User: What is the target, and where does the binder sit?

Expert: The target is bacterial PurS, a subunit of phosphoribosylformylglycinamidine synthase. The site spans a beta sheet, its edge, and a neighboring helix and loop.

User: Here is the target: MMKKYRADIVVTLKNGVRDPQGAAIDTVLKRTGMEESAEVHVGKYFNLVISGENEESAKQKLDKICEDVLSNPILESYKVERFTEV

My starting 64-residue minibinder is: MLKYKVYLREAGGKLFIVVDVYEEDEEEPISSFFVYPNKPLSAKDKEDVKLAKRIAELLEKGLN

Here is the predicted structure of the unmutated complex.
Amino acid sequence: MMKKYRADIVVTLKNGVRDPQGAAIDTVLKRTGMEESAEVHVGKYFNLVISGENEESAKQKLDKICEDVLSNPILESYKVERFTEV
Amino acid sequence: MLKYKVYLREAGGKLFIVVDVYEEDEEEPISSFFVYPNKPLSAKDKEDVKLAKRIAELLEKGLN
Repeated sequence: MMKKYRADIVVTLKNGVRDPQGAAIDTVLKRTGMEESAEVHVGKYFNLVISGENEESAKQKLDKICEDVLSNPILESYKVERFTEV
Repeated sequence: MLKYKVYLREAGGKLFIVVDVYEEDEEEPISSFFVYPNKPLSAKDKEDVKLAKRIAELLEKGLN
């Protein structure tokens, strides 16, 4: 019997990794009226549904997708912010 | 050609600025990313909320 789970995943850069997209966003903020640099970074957010026989097997699949597809584990970390049966 | 919608999201007590990207006339975003300051913004800190809202406002204005 397969169950479905909805997951929210946040992917952020590891400490010290250069973030050219964040720098570009900072430039936009300054040009638009931000007086000081916010020193922002860009992350990725995913909302997806995954199937598994149980929560543990679905979570194992999710972790593999996060590591192999959704993030670059050399440069990025991921965190599962929600994981609930639907 | 591209349109951006910018809004706040809370995760784990921290605030993030989410950007949804649309092609013109599309109802569903084609891409989504979020922006977060190097120093985390607490959802319960009134000054942090104020800063997050300011960032979101300026970013939406600057992208569109």

How are mutations judged?

Expert: Each variant is compared with the parent sequence, the best design so far. All structures and binding outcomes here are computed, not measured.

User: What's the verdict on K5E+G62I?

Expert: Binder Lys5 has no steady target contact, while Gly62, in the binder's helix, grazes target Val28 and Thr32. The verdict is unfavorable, with weaker predicted binding. No reliable bound arrangement emerges, so contacts cannot explain the loss.

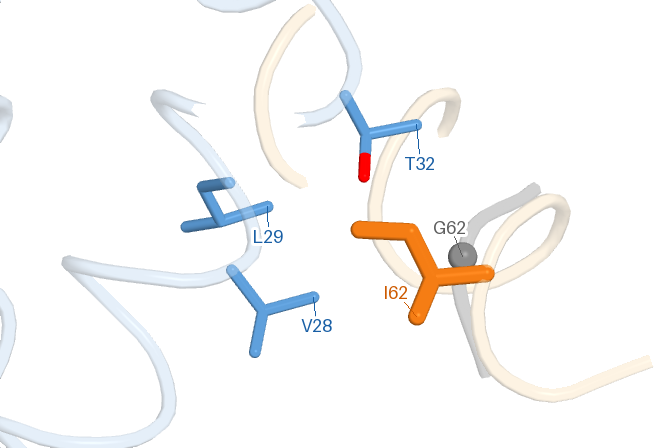
G62I near target Val28, Leu29 and Thr32, with the old residue gray, the new one orange and target residues blue. Dashes in these pictures mark polar contacts in a single prediction; the text follows the consensus of the predictions, so the two can differ.

User: Statement: V35I+Y36K is predicted to impair recognition of the target. True or false?

Expert: On the binder's third strand, Val35 touches target Ile25 and Val40. Binder Tyr36 rests against target Thr12, His41 and Val42, hydrogen-bonding to the backbones of Leu13 and His41. True, predicted recognition is impaired. The complex becomes uncertain, perhaps because lysine cannot replace tyrosine's broad ring.

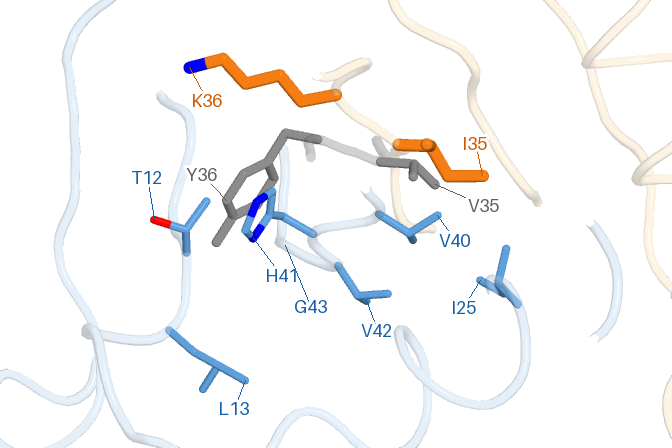
V35I+Y36K with target Thr12, Leu13, Ile25, Val40 and His41.

User: Is E27K+F34M worth synthesizing if my goal is tighter predicted binding?

Expert: Binder Glu27 sits in a loop without steady target contact. Third-strand Phe34 touches target Val10, Thr12, Gly43, Lys44 and Tyr45, pairing backbones with Gly43. It is likely worth it: predicted binding improves greatly, and this becomes the parent sequence.

Binder Met34 keeps those contacts except Thr12, and Lys27 stays uninvolved. Binder Ala11 gains target Asp8, and binder Lys14 forms a salt bridge with target Glu81, though near the like-charged Lys79. Flexible methionine may let the sheets settle together, but neither mutation is tested alone.

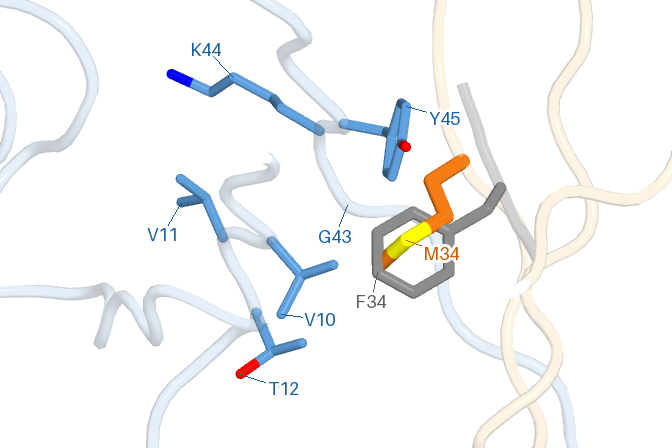
F34M with target Val10, Thr12, Gly43, Lys44 and Tyr45.

User: Is predicted binding lower or higher after M34W+L58V?

Expert: Binder Met34 lies against the target sheet around Val10, and helical Leu58 meets target Thr32 and the target's own Met34. Predicted binding is much lower, with no dependable placement. Tryptophan may crowd the sheet, while valine shortens the helix's reach.

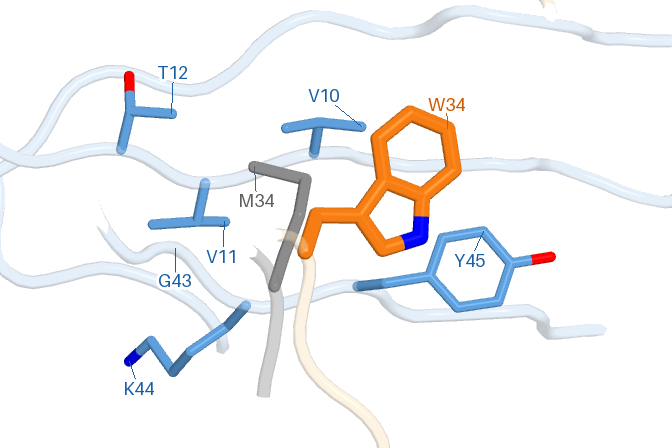
M34W with target Val10, Gly43, Lys44 and Tyr45.

User: Predict the consequence of R9M+P37H for target engagement.

Expert: The binder's first-strand Arg9 leans on target Tyr45, and its loop residue Pro37 skims target Ala38 through His41. Engagement is expected to stay about the same, so the parent sequence stays. Binder Met9 keeps the Tyr45 contact, and His37 hydrogen-bonds to the backbone of target Ala38. Lost packing against target Asp8 and Glu81 may offset that gain.

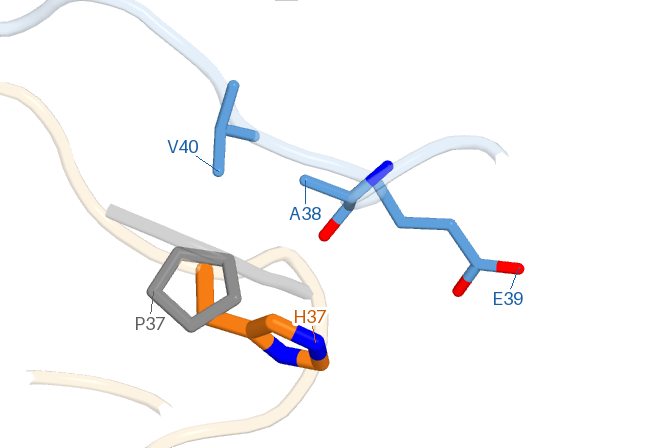
P37H with target Ala38, Glu39 and Val40.

User: What's the verdict on N38S+G62K?

Expert: Binder loop residue Asn38 hydrogen-bonds to target Glu39 and His41, and the Gly62 backbone to target Arg31. The verdict is very unfavorable, with much weaker predicted binding. Ser38 keeps both partners and Lys62 reaches target Val28, but binder Phe33 and Val35 lose target Ile25. A side chain at position 62 may shift the binder against the target helix.

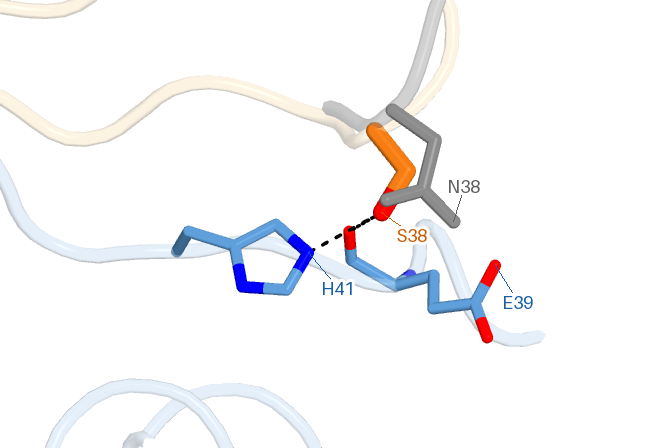
N38S with target Glu39 and His41.

User: Statement: V35N+N38Y is predicted to impair recognition. True or false?

Expert: Binder Val35 contacts target Ile25 and Val40, while Asn38 bonds to target Glu39 and His41. True: predicted recognition is severely impaired, and the binder finds no convincing position. Asparagine may be too polar for that hydrophobic patch, and tyrosine may disrupt the loop's hydrogen bonds.

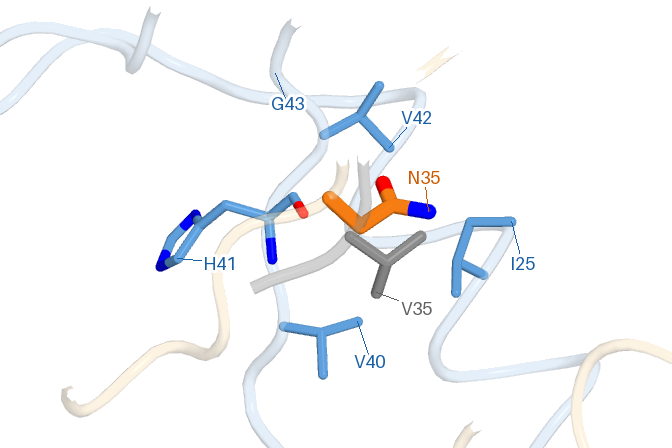
V35N, overlaid on the parent sequence's pose, with target Ile25, Val40 and Val42.

User: Is M34E+V35H worth synthesizing for tighter predicted binding?

Expert: Binder Met34 covers target Val10 and Tyr45, and Val35 faces target Ile25 and Val40. No, it is expected to bind far worse. No trustworthy complex forms, plausibly because burying charged or polar groups against these hydrophobic residues costs them their contact with water.

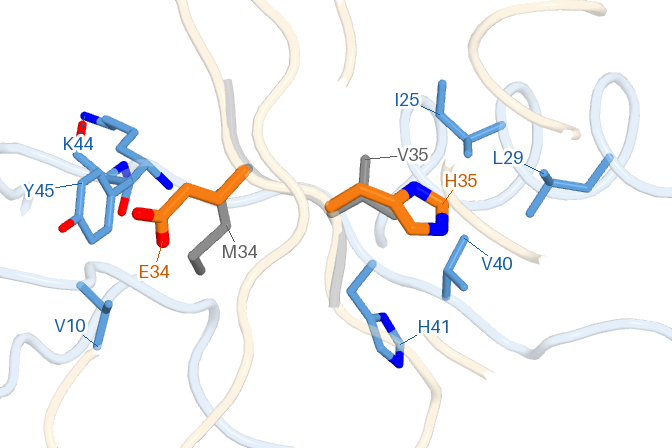
M34E+V35H, overlaid on the parent sequence's pose, with target Val10, Ile25, Val40 and Tyr45.

User: Is computed binding lower or higher after V18L+G62I?

Expert: Val18, on the binder's second strand, touches target Tyr45, and Gly62 bonds through its backbone to target Arg31. Modelled binding is lower. Leu18 retains Tyr45, and Ile62 meets target Val28 and Leu29. However, binder Ile55 loses target Leu29, and binder Phe33 and Val35 lose target Ile25, suggesting that bulk at 62 displaces existing packing.

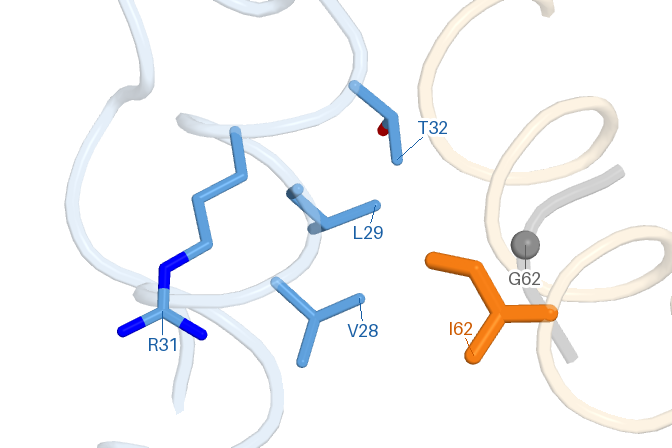
G62I with target Val28, Leu29, Arg31 and Thr32.

User: Predict the consequence of M34F+R54Q for engagement.

Expert: Binder Met34 sits on the target sheet, while helical Arg54 hydrogen-bonds to the backbone of target Gly33. Much weaker engagement is predicted, without a settled pose. That fits a preference for methionine at 34, although the starting design docks with phenylalanine, so losing arginine may also matter.

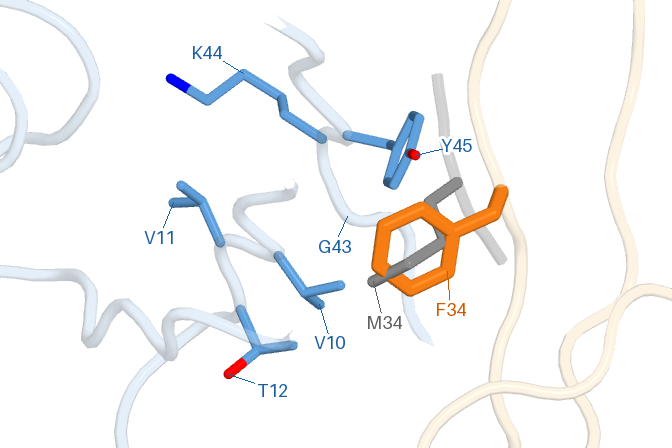
M34F with target Val10, Thr12, Gly43 and Tyr45.

User: What's the verdict on A11G+Y36F?

Expert: Binder Ala11 touches target Asp8 and Glu81, and Tyr36 reaches past target Thr12 to bond with the Leu13 backbone. It is very unfavorable, with far weaker predicted binding and unresolved docking. Phenylalanine lacks the hydroxyl for that bond, and glycine may loosen the first strand. Either could be responsible.

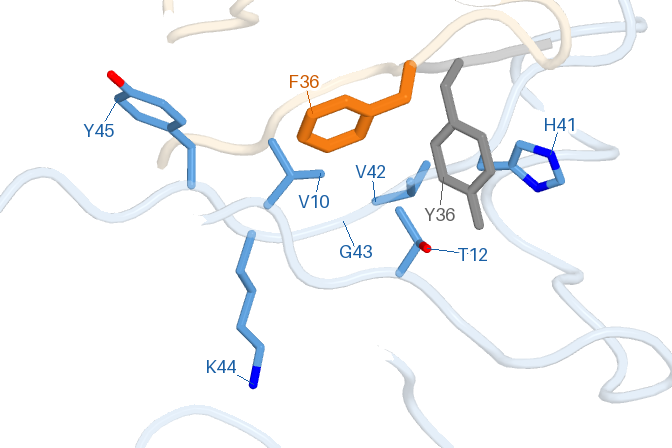
Y36F with target Thr12, His41 and Val42.

User: Statement: R9I+G62E is predicted to impair recognition. True or false?

Expert: Binder Arg9 rests on target Tyr45, and Gly62 bonds to target Arg31. True, recognition is expected to suffer. Ile9 keeps Tyr45 and Glu62 touches target Val28 and Thr32, but binder Val35 and Ile55 lose target Ile25 and Leu29, respectively. Again, filling position 62 seems to disturb nearby packing.

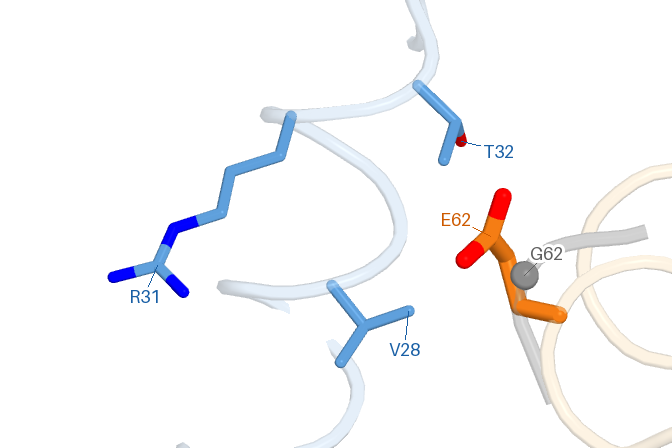
G62E with target Val28, Arg31 and Thr32.

User: Is P37K+L59F worth synthesizing if I want tighter predicted binding?

Expert: Binder Pro37 only brushes target Ala38 through His41, whereas helical Leu59 nestles against target Ile25 and Leu29. No, predicted binding is far worse, and the interface is poorly defined. Since a variant with His37 is tolerated, crowding by Phe59 is a reasonable, unproven suspect.

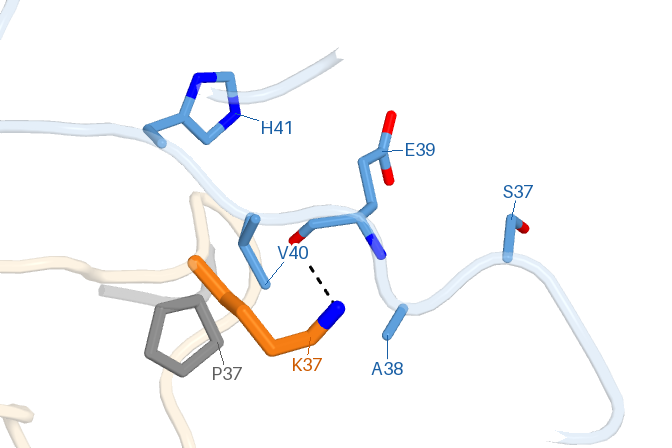
P37K with target Ala38, Glu39, Val40 and His41.

User: Is modelled binding lower or higher after V18L+F33Y?

Expert: Binder Val18 contacts target Tyr45, and third-strand Phe33 contacts target Ile25 and Val42. Predicted binding is higher, making this the new parent sequence. Leu18 keeps Tyr45, Tyr33 keeps only Val42, and binder Leu63 loses target Val28, so the contacts do not explain the gain. Leucine's presence here does point toward G62I as the liability in V18L+G62I.

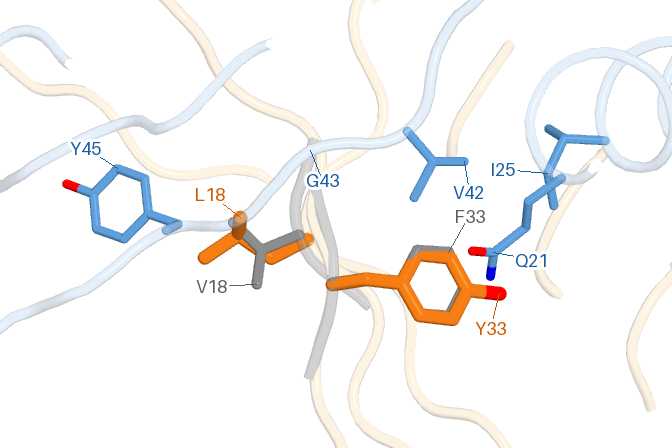
V18L+F33Y with target Gln21, Ile25, Val42 and Tyr45.

User: Predict the consequence of R9K+G62P for engagement.

Expert: Binder Arg9 lies against target Tyr45, and Gly62 now just skirts target Val28, Arg31 and Thr32. Engagement is expected to weaken sharply. Lys9 keeps Tyr45 but approaches positively charged target Arg82, Pro62 makes no lasting contact, and binder Leu59 loses target Leu29. Charge repulsion and helix distortion by proline could both contribute.

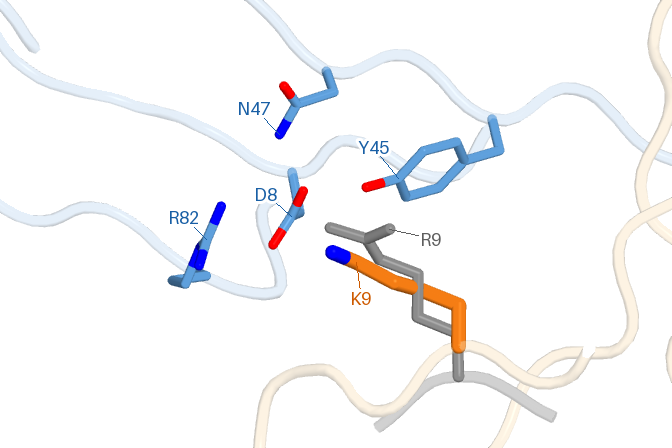
R9K with target Asp8, Tyr45, Asn47 and Arg82.

User: What's the verdict on V35N+P37A?

Expert: Binder Val35 now rests on target Val40, with Pro37 lightly touching the same loop. It is strongly unfavorable: computed binding is much weaker, with no credible docking. Both variants containing Asn35 fare badly, suggesting that this position needs a hydrophobic side chain.

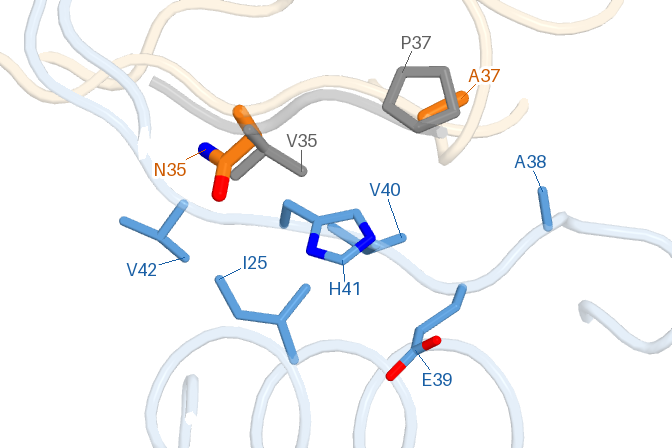
V35N+P37A with target Ile25, Ala38, Glu39 and Val40.

User: Statement: M34L+G62D is predicted to impair recognition. True or false?

Expert: Binder Met34 spans target Val10, Gly43, Lys44 and Tyr45, while Gly62 grazes the target helix. True, and the predicted loss is large. Leu34 preserves backbone pairing but loses Val10 and Tyr45. Asp62 meets target Val28, and binder Leu59 loses target Leu29. Branched leucine may lack methionine's reach, though aspartate could share the blame.

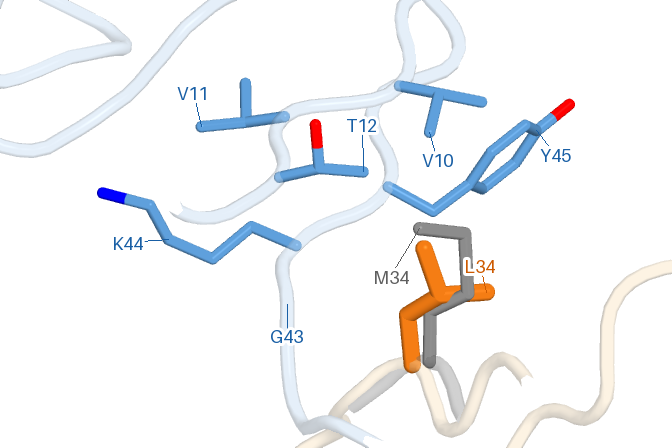
M34L with target Val10, Gly43, Lys44 and Tyr45.

User: Is K14L+Y36E worth synthesizing for tighter predicted binding?

Expert: Binder Lys14 forms a salt bridge with target Glu81, and Tyr36 lies across target Thr12, His41 and Val42. No, it is predicted to bind much worse, with no clear binding mode. Removing both the charge pair and the aromatic ring probably costs too much.

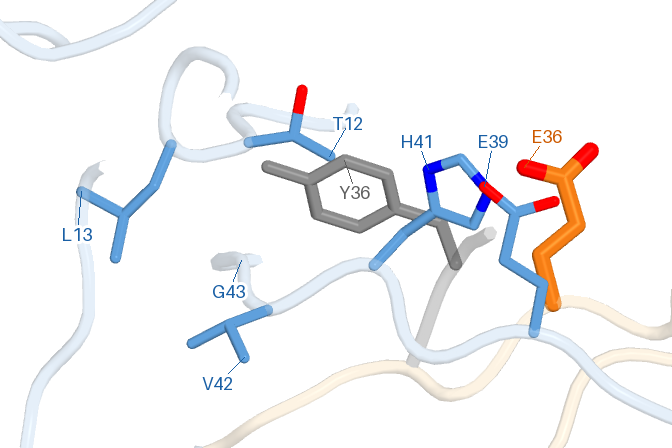
Y36E with target Thr12, Leu13, His41 and Val42.

User: Which design comes out best overall?

Expert: The one carrying V18L+E27K+F33Y+F34M, which has a confidently modelled interface and far better predicted binding than the start.

Its sequence is: MLKYKVYLREAGGKLFILVDVYEEDEKEPISSYMVYPNKPLSAKDKEDVKLAKRIAELLEKGLN

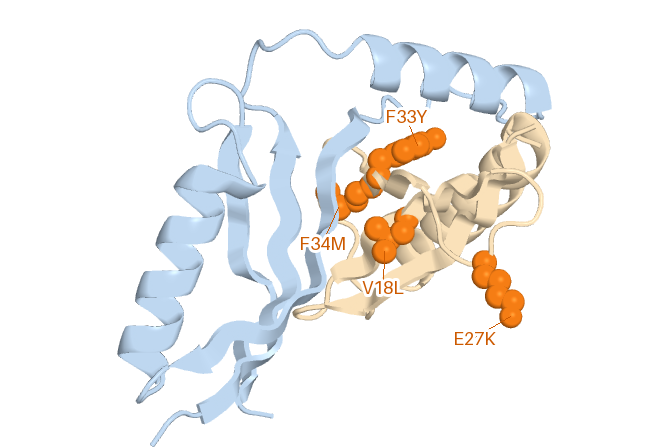
The final complex, with the target pale blue, the binder pale orange and side chains that differ from the start as orange spheres.

User: What does this target want from a binder?

Expert: The predictions favor a strand that pairs with target Gly43 and His41 through binder positions 34 and 36. They prefer flexible methionine at 34, hydrophobic valine at 35 and tyrosine at 36, with Asn38 hydrogen-bonding alongside. Binder Phe16 and Leu18 cover target Tyr45, binder Tyr33 meets target Val42, and binder Lys14 complements target Glu81. On the binder's helix, aliphatic Ile55, Leu58 and Leu59 cover the patch around target Ile25, Leu29 and Met34, with glycine preferred at 62.

The predictions disfavor polar residues at binder positions 34 and 35, aromatic or branched replacements at 34, losing Tyr36, and every replacement tried at 62. Because the mutations come in pairs, these individual preferences remain inferences.